# Substitutions in a minibinder against an ASCH domain-containing protein

The target is an ASCH domain-containing protein from Pseudomonadaceae.

Target sequence: MPTERPILFNDEMVRAILGGQKSVTRRVIKDQPDTTEERLRELGAWVEGLTLSQHLNQAWRAGFIPVDCPYDQRGDRLLVSDEILLEITDVRIERLQDISRGDAMAEGCPFPNLNGDAVGRTDPVGWFSALWESIYGAESWVANTWVWVVEFKRVTQ

Starting binder, a 64-residue minibinder: LEEEFDEIEDPELKELVDRLRENMRKILKEAYEKEGITDVDAHIKAYVDHVEFLREVVRKWEKR

Here is the predicted structure of the unmutated complex.
């Protein structure tokens, strides 16, 4: 039985969901994992070609990291403002600053023609970092914490 | 890493590997329910070691 959990988005983020610009959200992991490339190399556990995020995420997906995502899992639903249903399509663990330009756009960046080729262009990652600091406070971006990354699609009807 | 085992074409080998993956998940679930774990790096090492074990199983199967 898929679960259905309420989730909070501010008005701008709700607007972005309804407009189709937002299909992913990042939320701070309460109990931050303590892992580094240096420590993994000391243990002989570093796999060349993987990022630190990939090491942790893959171990987590395989059941080796005992944390549960508070938003549940792929196939479960999130309820926005008692009205809008989202189906979770993926959950992963990443470091905050590993966000790609494409994911920053999918976080709901309000500048839909962002490609970086013209004078006066917007910076989706820069936009997202400012949004992040508006929610979690100054220096929260530099802290580069571990986050749950929850991808979703809107359930019609 | 572990996704490479989803690509196994030999059905007997795939069943063996999938059983080993499932058995490991059951062992980990029981261990975590009883004792908890505090060292994330050691858990990542256990994952990497498990993948290497599965690779060894595949290599030995293919040589027989």
């Amino acid at each position: 039985m898929p679960t259905e959990r309420p989730i909070l988005f501010n008005d701008e983020m709700v607007r972005a969901i309804l407009g189709g610009q937002k299909s992913v959200t990042r939320r701070v992991i309460k109990d931050q994992p303590d892992t580094t490339e240096e420590r993994l190399r000391e243990l002989g556990a570093w796999v060349e070609g993987l990022t630190l995020s990939q090491h942790l995420n893959q171990a987590w997906r395989a059941g080796f990291i005992p944390v549960d995502c508070p938003y549940d899992q792929r196939g479960d639903r999130l309820l926005v403002s008692d009205e809008i249903l989202l189906e979770i399509t993926d959950v992963r663990i990443e470091r905050l600053q590993d966000i790609s330009r494409g994911d920053a756009m999918a976080e709901g960046c309000p500048f839909p023609n962002l490609n970086g080729d013209a004078v006066g262009r917007t910076d989706p990652v820069g936009w997202f970092s400012a949004l992040w600091e508006s929610i979690y406070g100054a220096e929260s971006w530099v802290a580069n914490t571990w986050v749950w990354v929850v991808e979703f699609k809107r359930v019609t009807q | 890493l572990e996704e490479e085992f989803d690509e196994i074409e030999d059905p007997e080998l795939k069943e063996l590997v999938d059983r080993l993956r499932e058995n490991m998940r059951k062992i980990l679930k029981e261990a975590y329910e009883k004792e908890g774990i505090t060292d994330v790096d050691a858990h990542i090492k256990a994952y990497v070691d498990h993948v290497e074990f599965l690779r060894e199983v595949v290599r030995k199967w293919e040589k027989r």

Every structure here is modelled and every outcome is a predicted change in binding, not a measured one; whether any of these designs really binds is unknown.

Step 1. Take the starting design as the first incumbent and compare it with a variant carrying Asp39 to Glu and Ala42 to Leu: which is predicted to bind the target more tightly? The variant is, by a plain margin, so both substitutions carry forward. Position 39 lies in the loop before helix 3, where the binder's Asp only grazed the target's Arg39; Glu forms a salt bridge with it. On helix 3, Ala42 only grazed the target's Leu43, and Leu42 packs against it. The longer acid probably reaches the arginine better. The binder's Arg25 also gains packing on Gly63 and Phe64, while its Met24 and Tyr32 lose contact with Phe64. The two changes came together, so neither can claim the gain.

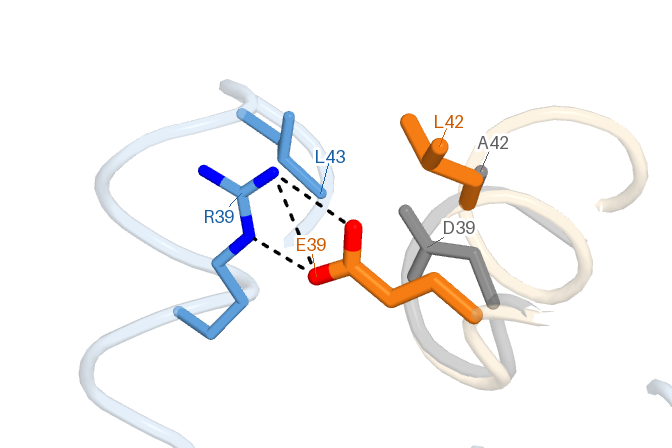
Binder substitutions Asp39 to Glu and Ala42 to Leu beside the target's Arg39 and Leu43, with the old side chain in gray, the new one in orange and the target's residues in blue. Here and below, any dashes link polar atoms that lie close in one sampled model; the description keeps to bonds found in a majority of the models.

Step 2. In the computational model, do Lys14 to Arg, Glu39 to Asp and Val48 to Arg tighten or loosen the complex? They loosen it, by a large predicted margin, and the incumbent stays. Position 14, on helix 2, has no steady target contact with either residue. Asp39 undoes the earlier change and gives up the salt bridge with the target's Arg39. Near the end of helix 3, Val48 packed on the target's Ala45 and Val47; Arg48 keeps Val47 and adds a hydrogen bond to Gln58. Meanwhile the binder's Leu1 loses its packing on Val47 and Leu50 and its backbone hydrogen bond to Gln58. A charged side chain is perhaps a poor match for this largely nonpolar patch, though the three changes can't be separated.

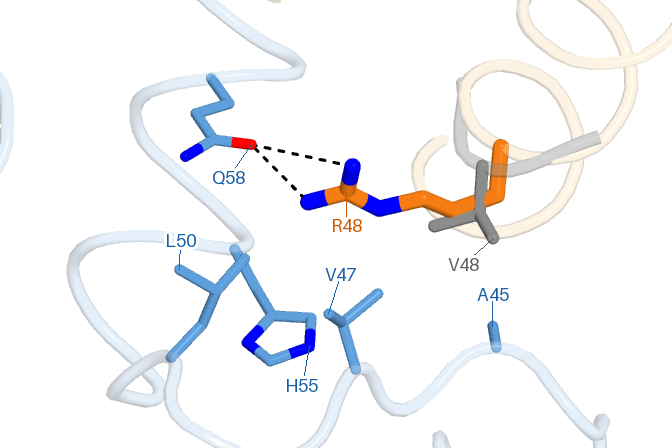
Binder substitution Val48 to Arg, with the target's Ala45, Val47, Leu50, His55 and Gln58.

Step 3. Suppose the budget covers only variants that improve predicted binding. Do His43 to Phe, Ile44 to Glu and Tyr47 to Phe, all on helix 3, qualify? They don't; predicted binding falls a long way. In the incumbent, His43 hydrogen-bonds to the backbone of the target's Phe64 and packs on Pro66, Ile44 packs on Leu40, His55 and Leu56, and Tyr47 hydrogen-bonds to Gln58 while packing on Gln58, Ala59, Ala62 and Phe64. The model can't place the variant with confidence, so there are no new contacts to trust. A likely contributor is Glu44, which would bring a charge to a site lined by two leucines.

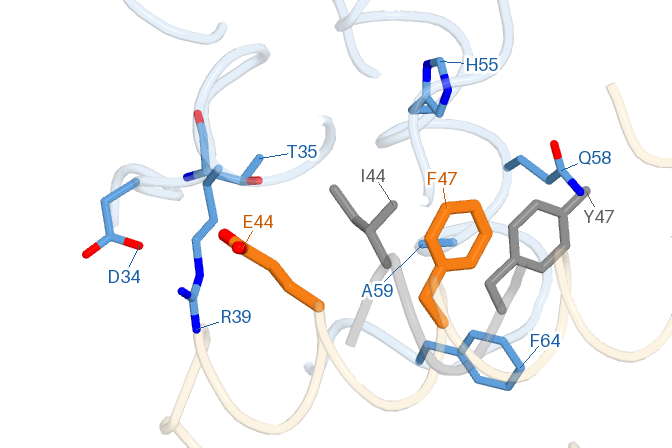
Binder substitutions Tyr47 to Phe and Ile44 to Glu, with the target's Asp34, Thr35, Arg39, His55, Gln58, Ala59 and Phe64.

Step 4. Suppose Val40 to Ser, Asp41 to Ser and His50 to Thr were present, all on helix 3. Would this become a poorer binder of the target? No, a better one, by a plain predicted margin, and all three carry forward. Val40 packed only on the target's Pro33; Ser40 keeps that and adds packing and several hydrogen bonds to Asp34, from both its backbone and its side chain. Ser41 keeps the hydrogen bond to Thr35 and the packing on Thr35 and Arg39, gains a backbone-to-backbone hydrogen bond with Asp34, and gives up Asp41's contacts with Leu40 and Thr36. Thr50 still packs on Phe64, as His50 did. A small polar serine plausibly suits the acidic Asp34 better than valine, but the gain belongs to the set.

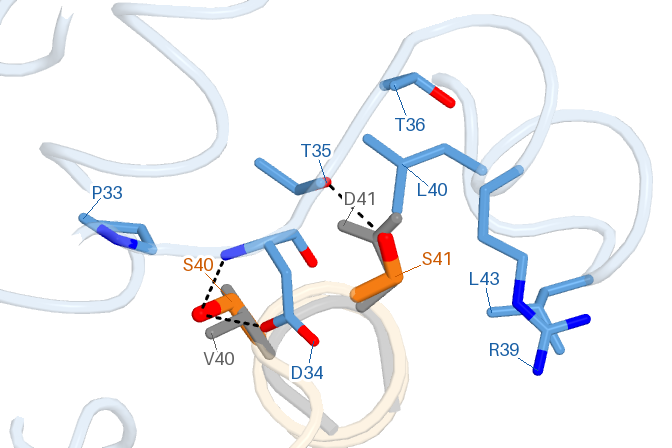
Binder substitutions Asp41 to Ser and Val40 to Ser, with the target's Pro33, Asp34, Thr35, Thr36, Arg39, Leu40 and Leu43.

Step 5. Assess whether Leu28 to Val, Thr38 to Ala and Ser41 to Ala damage binding to the target. They do; predicted binding suffers, plainly though not drastically, and the incumbent stands. On helix 2, Val28 actually packs on the target's Phe64, which Leu28 only brushed. In the loop, Ala38 loses a light touch on Asp34. On helix 3, Ala41 still packs on Thr35 and Arg39 but loses the hydrogen bonds to Thr35 and Asp34, and the binder's Tyr47 loses its hydrogen bond to Gln58. Alanine has no hydroxyl, which probably explains the missing bond to Thr35.

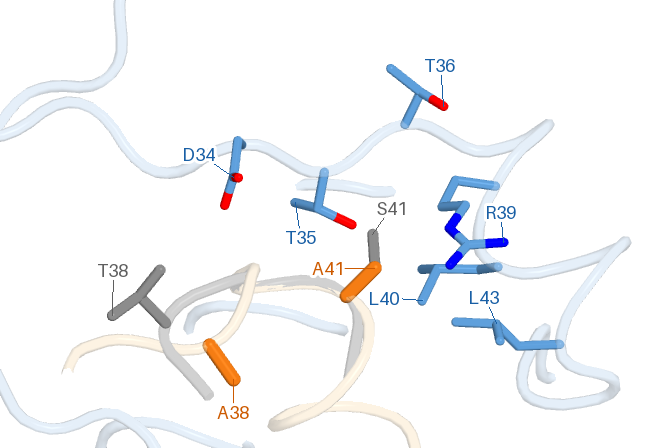
Binder substitutions Ser41 to Ala and Thr38 to Ala, with the target's Asp34, Thr35, Thr36, Arg39, Leu40 and Leu43.

Step 6. I would like to ask, if you don't mind, whether Glu2 to Arg, His43 to Trp and Ala46 to Leu are bad news for the binder. Yes, bad news: the predicted loss is large. On helix 1, Arg2 gains a hydrogen bond to the backbone of the target's Arg61, where Glu2 only grazed Ala62. On helix 3, Trp43 packs on Ile65 and Pro66 but drops His43's hydrogen bond to the backbone of Phe64, and Leu46 packs on Phe64 just as Ala46 did. The binder's Leu1 loses all its contacts with Val47, Leu50 and Gln58. The two bulkier side chains on helix 3 may crowd the interface, though the model doesn't say which one matters.

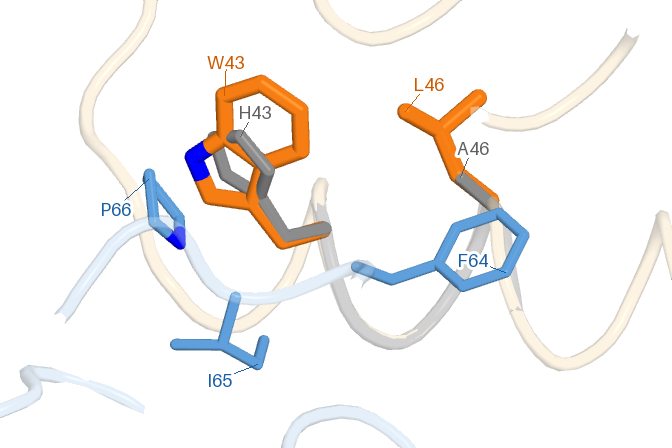
Binder substitutions His43 to Trp and Ala46 to Leu, with the target's Phe64, Ile65 and Pro66.

Step 7. Compare the incumbent with a variant carrying Glu2 to Asp, Leu28 to Trp and Tyr32 to Phe: which is predicted to bind the target more tightly? The variant, by a plain margin, and all three substitutions carry forward. The clearest change is on helix 2, where Leu28 only brushed the target's Phe64 and Trp28 packs firmly on it. Asp2, on helix 1, makes only light contact with Gln58 and Ala62, and position 32, on helix 2, has no steady contact before or after. The binder's Val48 loses its packing on Ala45. A large aromatic side chain is a natural partner for a phenylalanine, so Trp28 is the likeliest contributor, but it wasn't tested alone.

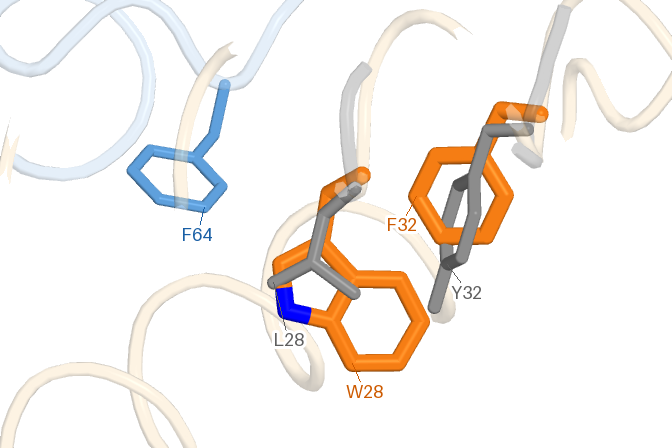
Binder substitutions Leu28 to Trp and Tyr32 to Phe, with the target's Phe64.

Step 8. In the computational model, do Arg25 to Phe, Ser40 to Met and Thr50 to Phe tighten or loosen the complex? They loosen it, and the predicted drop is large. Phe25, on helix 2, packs on the target's Gly63 and Phe64 as Arg25 did, and Phe50, on helix 3, keeps Thr50's packing on Phe64. Position 40 changes most: Met40 packs on Pro33, Thr35, Leu56 and Ile65, but every hydrogen bond from Ser40 to Asp34 is gone. The binder's Ser41 also loses its bond with Asp34, and Tyr47 its bond with Gln58. Methionine's nonpolar side chain probably can't make up for the lost polar contacts.

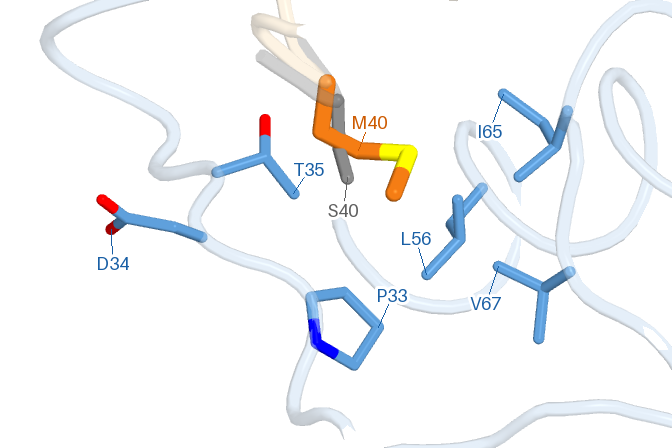
Binder substitution Ser40 to Met, with the target's Pro33, Asp34, Thr35, Leu56, Ile65 and Val67.

Step 9. Again, only variants that improve predicted binding are worth the budget. Do Trp28 to Met, Ser40 to Met and Tyr47 to Val qualify? They don't; predicted binding goes down, by a plain margin. Met28 still packs on the target's Phe64. Met40 again trades the hydrogen bonds to Asp34 for packing on Pro33, Thr35, Leu56 and Ile65. On helix 3, Val47 keeps Ala59 and Phe64 but loses Ala62 and both the packing on and the hydrogen bond to Gln58. Valine is smaller than tyrosine and has no hydroxyl, which fits those losses.

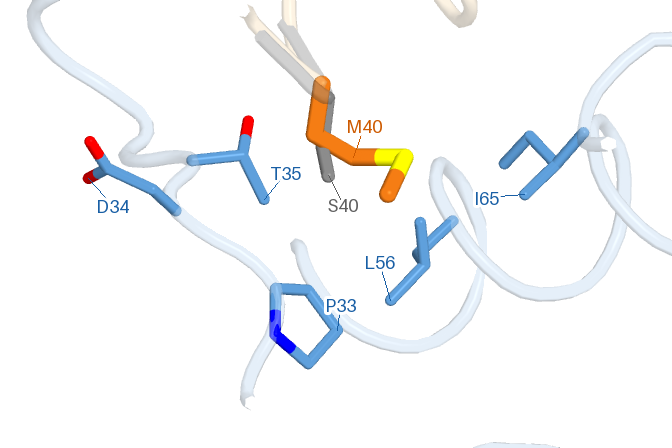
Binder substitution Ser40 to Met, here from the variant that also changes positions 28 and 47, with the target's Pro33, Asp34, Thr35, Leu56 and Ile65.

Step 10. Suppose Lys45 to Val and Tyr47 to Thr were present, both on helix 3. Would this become a poorer binder of the target? Yes, a much poorer one, by prediction. Val45 still packs on the target's Leu43 and Ala45 but loses Lys45's hydrogen bond to the backbone of Leu43. Thr47 keeps Ala59 and Phe64 and loses Gln58 and Ala62. Farther off, the binder's Ser40 and Ser41 lose their backbone-to-backbone bonds with Asp34. Threonine has a hydroxyl but is much smaller than tyrosine, so it may simply fall short of Gln58.

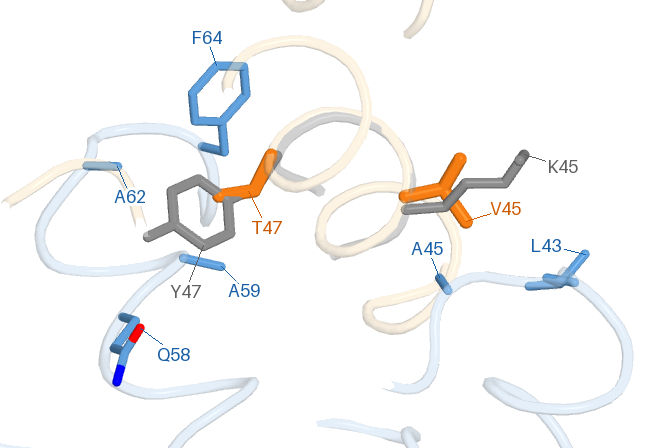
Binder substitutions Tyr47 to Thr and Lys45 to Val, with the target's Leu43, Ala45, Gln58, Ala59, Ala62 and Phe64.

Step 11. Assess whether Arg25 to His and Glu39 to Lys damage binding to the target. They do; predicted binding suffers badly. On helix 2, His25 gains a hydrogen bond to the backbone of the target's Gly63 but no longer packs on Phe64. In the loop, Lys39 has no steady contact where Glu39 had its salt bridge with Arg39. The binder's Ser40 and Ser41 again lose backbone bonds with Asp34. Lysine and arginine are both positively charged, so repulsion is a reasonable suspect.

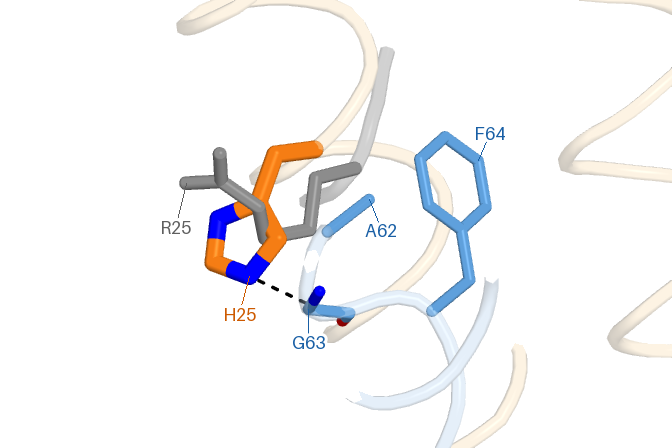
Binder substitution Arg25 to His, with the target's Ala62, Gly63 and Phe64.

Step 12. May I ask whether Glu39 to Tyr, Tyr47 to Met and Val48 to Ile are bad news for the binder? Yes, they are; the predicted loss is plain. Tyr39 packs on the target's Asp34 but can't replace the salt bridge with Arg39. On helix 3, Met47 still packs on Gln58, Ala59 and Phe64, without the hydrogen bond to Gln58 or the contact with Ala62, and Ile48 packs on Ala45 rather than Val47. The binder's His43 loses its bond to the backbone of Phe64. Methionine offers bulk but no hydroxyl, which probably accounts for the lost bond to Gln58.

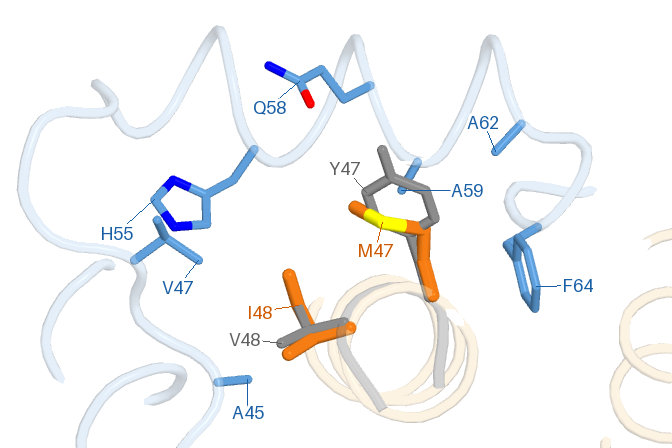
Binder substitutions Tyr47 to Met and Val48 to Ile, with the target's Ala45, Val47, His55, Gln58, Ala59, Ala62 and Phe64.

Step 13. Compare the incumbent with a variant carrying Ile44 to Asn, Ala46 to Trp and Tyr47 to Trp, all on helix 3: which is predicted to bind the target more tightly? The incumbent, by a wide margin. Its Ile44 packs on the target's Thr35, Leu40, His55 and Leu56, its Ala46 on Phe64, and its Tyr47 on Phe64, Ala59, Ala62 and Gln58. The variant gets no reliable placement, so its contacts can't be read. Polar Asn44 in a mostly nonpolar site and a bulky Trp46 in place of a tiny alanine are both plausible causes.

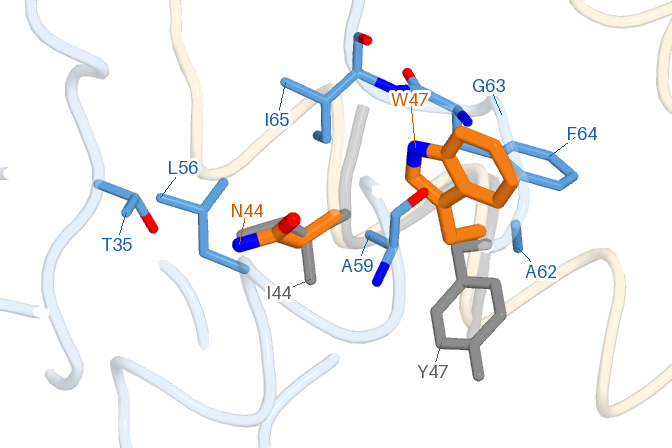
Binder substitutions Ile44 to Asn and Tyr47 to Trp, the variant laid onto the earlier design's pose, with the target's Thr35, Leu56, Ala59, Ala62, Gly63, Phe64 and Ile65.

Step 14. In the computational model, do Leu42 to Arg and Val48 to Leu, both on helix 3, tighten or loosen the complex? They loosen it, by a large predicted margin. Arg42 only grazes the target's Arg39 and Leu43, where Leu42 packed on Leu43. Leu48 packs on both Ala45 and Val47, more than Val48 managed, yet the binder's Leu1 loses its packing on Val47 and Leu50. Placing Arg42 near the target's Arg39 puts two positive charges close together, a likely cost.

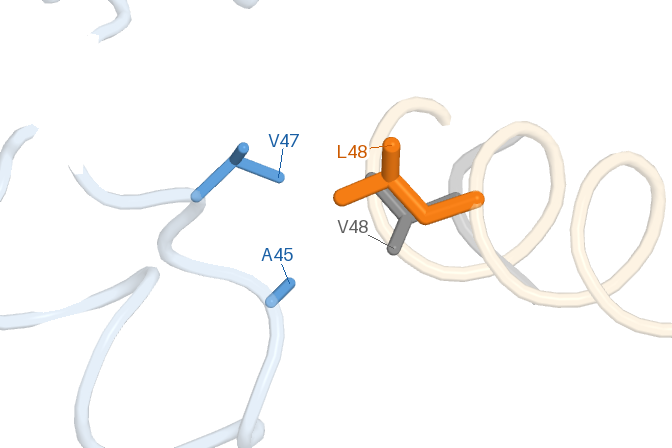
Binder substitution Val48 to Leu, with the target's Ala45 and Val47.

Step 15. With budget only for predicted improvements, do Leu42 to Trp, Ala46 to Leu and Tyr47 to Arg qualify? They don't; predicted binding drops a long way. Yet the new helix 3 residues keep most of the old contacts: Trp42 packs on the target's Leu43, Leu46 on Phe64, and Arg47 still hydrogen-bonds to Gln58, losing only Ala62. The visible damage is at the binder's Leu1, which loses Val47, Leu50 and Gln58. Added bulk may be disturbing the fit, but the contacts don't fully explain so large a fall.

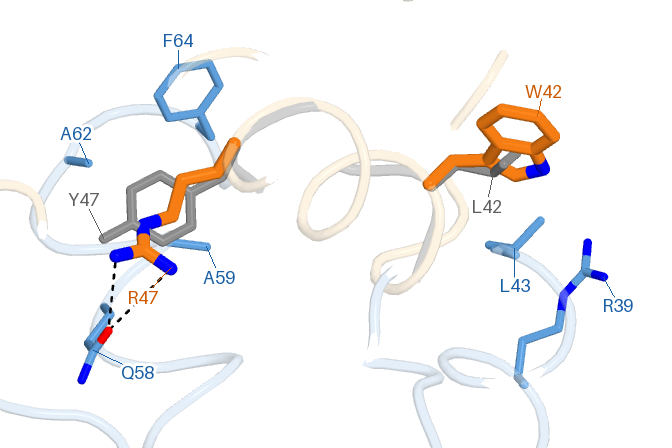
Binder substitutions Tyr47 to Arg and Leu42 to Trp, with the target's Arg39, Leu43, Gln58, Ala59, Ala62 and Phe64.

Step 16. Suppose Ser41 to Trp, Lys45 to Phe and Ala46 to Thr were present, again on helix 3. Would this become a poorer binder of the target? Yes, a plainly poorer one, by prediction. Trp41 leaves Asp34, Thr35 and Arg39 for a new set, packing on Gln32, Pro33, Leu56, Ile65, Val67 and Ile93 and bonding to the backbone of Asp31. Phe45 keeps Ala45 but loses Leu43, and Thr46 only brushes Phe64. The binder's Trp28 loses Phe64 too. Tryptophan is probably too large for serine's place, and its many new contacts don't rescue the design.

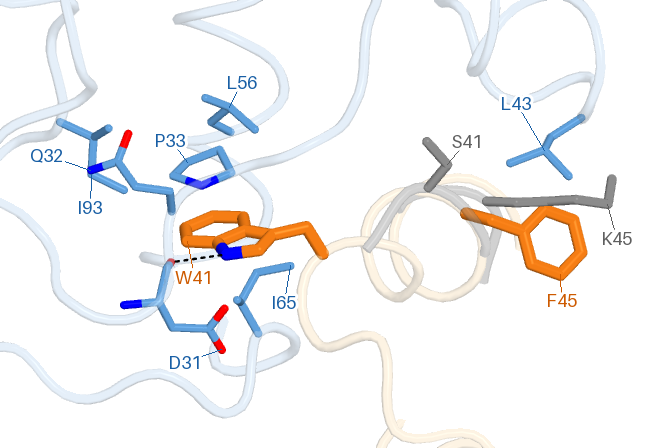
Binder substitutions Ser41 to Trp and Lys45 to Phe, the old binder laid onto the new pose, with the target's Asp31, Gln32, Pro33, Leu43, Leu56, Ile65 and Ile93.

Step 17. Assess whether Leu1 to Lys, Ile44 to Val and Lys45 to Trp damage binding to the target. They do; predicted binding suffers by a plain margin. At the binder's first residue, Lys1 only grazes the target's Arg61 and Ala62, giving up Val47, Leu50 and Gln58. On helix 3, Val44 keeps Leu40, His55 and Leu56 but loses Thr35, and Trp45 keeps its packing on Leu43 and Ala45 without the bond to Leu43's backbone. A charged lysine is likely a poor substitute for leucine beside Val47 and Leu50.

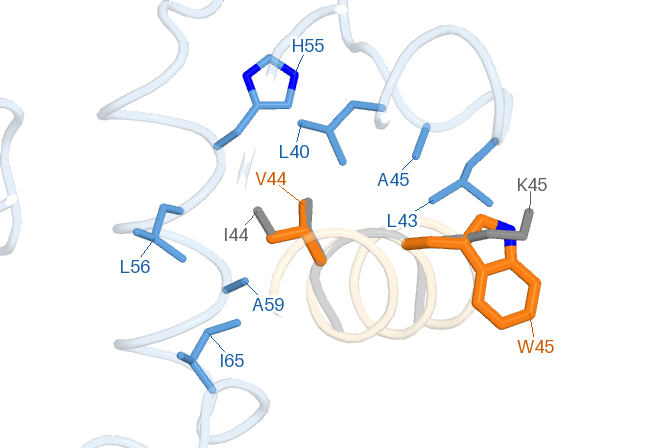
Binder substitutions Ile44 to Val and Lys45 to Trp, with the target's Leu40, Leu43, Ala45, His55, Leu56, Ala59 and Ile65.

The overall best is therefore the design from step 7, predicted to bind far better than the start. It carries Glu2 to Asp, Leu28 to Trp, Tyr32 to Phe, Asp39 to Glu, Val40 to Ser, Asp41 to Ser, Ala42 to Leu and His50 to Thr.

Final binder: LDEEFDEIEDPELKELVDRLRENMRKIWKEAFEKEGITESSLHIKAYVDTVEFLREVVRKWEKR

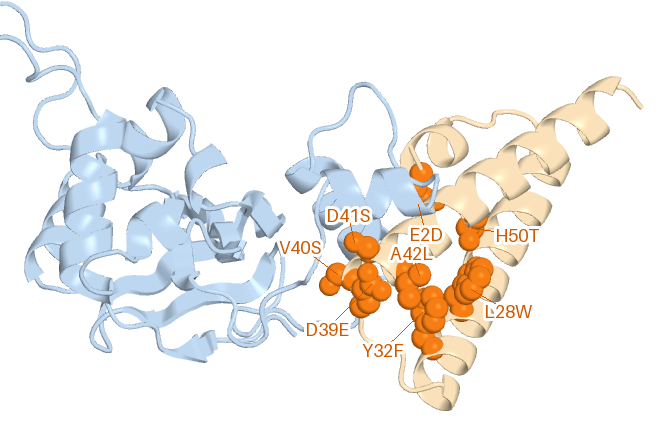
The whole final complex, with the target in pale blue, the binder in pale orange and the side chains that differ from the start as orange spheres.

What does this target want from a binder? The predictions favor a helix 3 that is polar at one end and snugly packed along the rest. Small serines at 40 and 41 suit the target's Asp34 and Thr35; methionine at 40, and alanine or tryptophan at 41, appear only in losing sets. Just before them, an acid long enough to pair with the target's Arg39 is favored, so Glu39 over Asp, Lys or Tyr.

Farther along, the predictions favor nonpolar side chains at 42 and 44, leucine and isoleucine, with charged or polar replacements best avoided. His43 and Lys45 each pair packing with a hydrogen bond to the target's backbone, and no replacement tried there did well. Position 46 looks best kept as small as alanine. Tyr47 combines an aromatic ring with a hydrogen bond to Gln58, and all six alternatives sat in losing variants, including an arginine that kept that bond. Val48 also outlasted arginine, isoleucine and leucine.

Elsewhere, an aromatic Trp28 facing Phe64 is favored, as is a nonpolar Leu1 against Val47 and Leu50. More contact isn't reliably better: several losing variants gained packing while giving up specific hydrogen bonds. One doubt covers all of this: every step changed at least two positions at once, so these are preferences supported by sets of changes, not verdicts on single residues.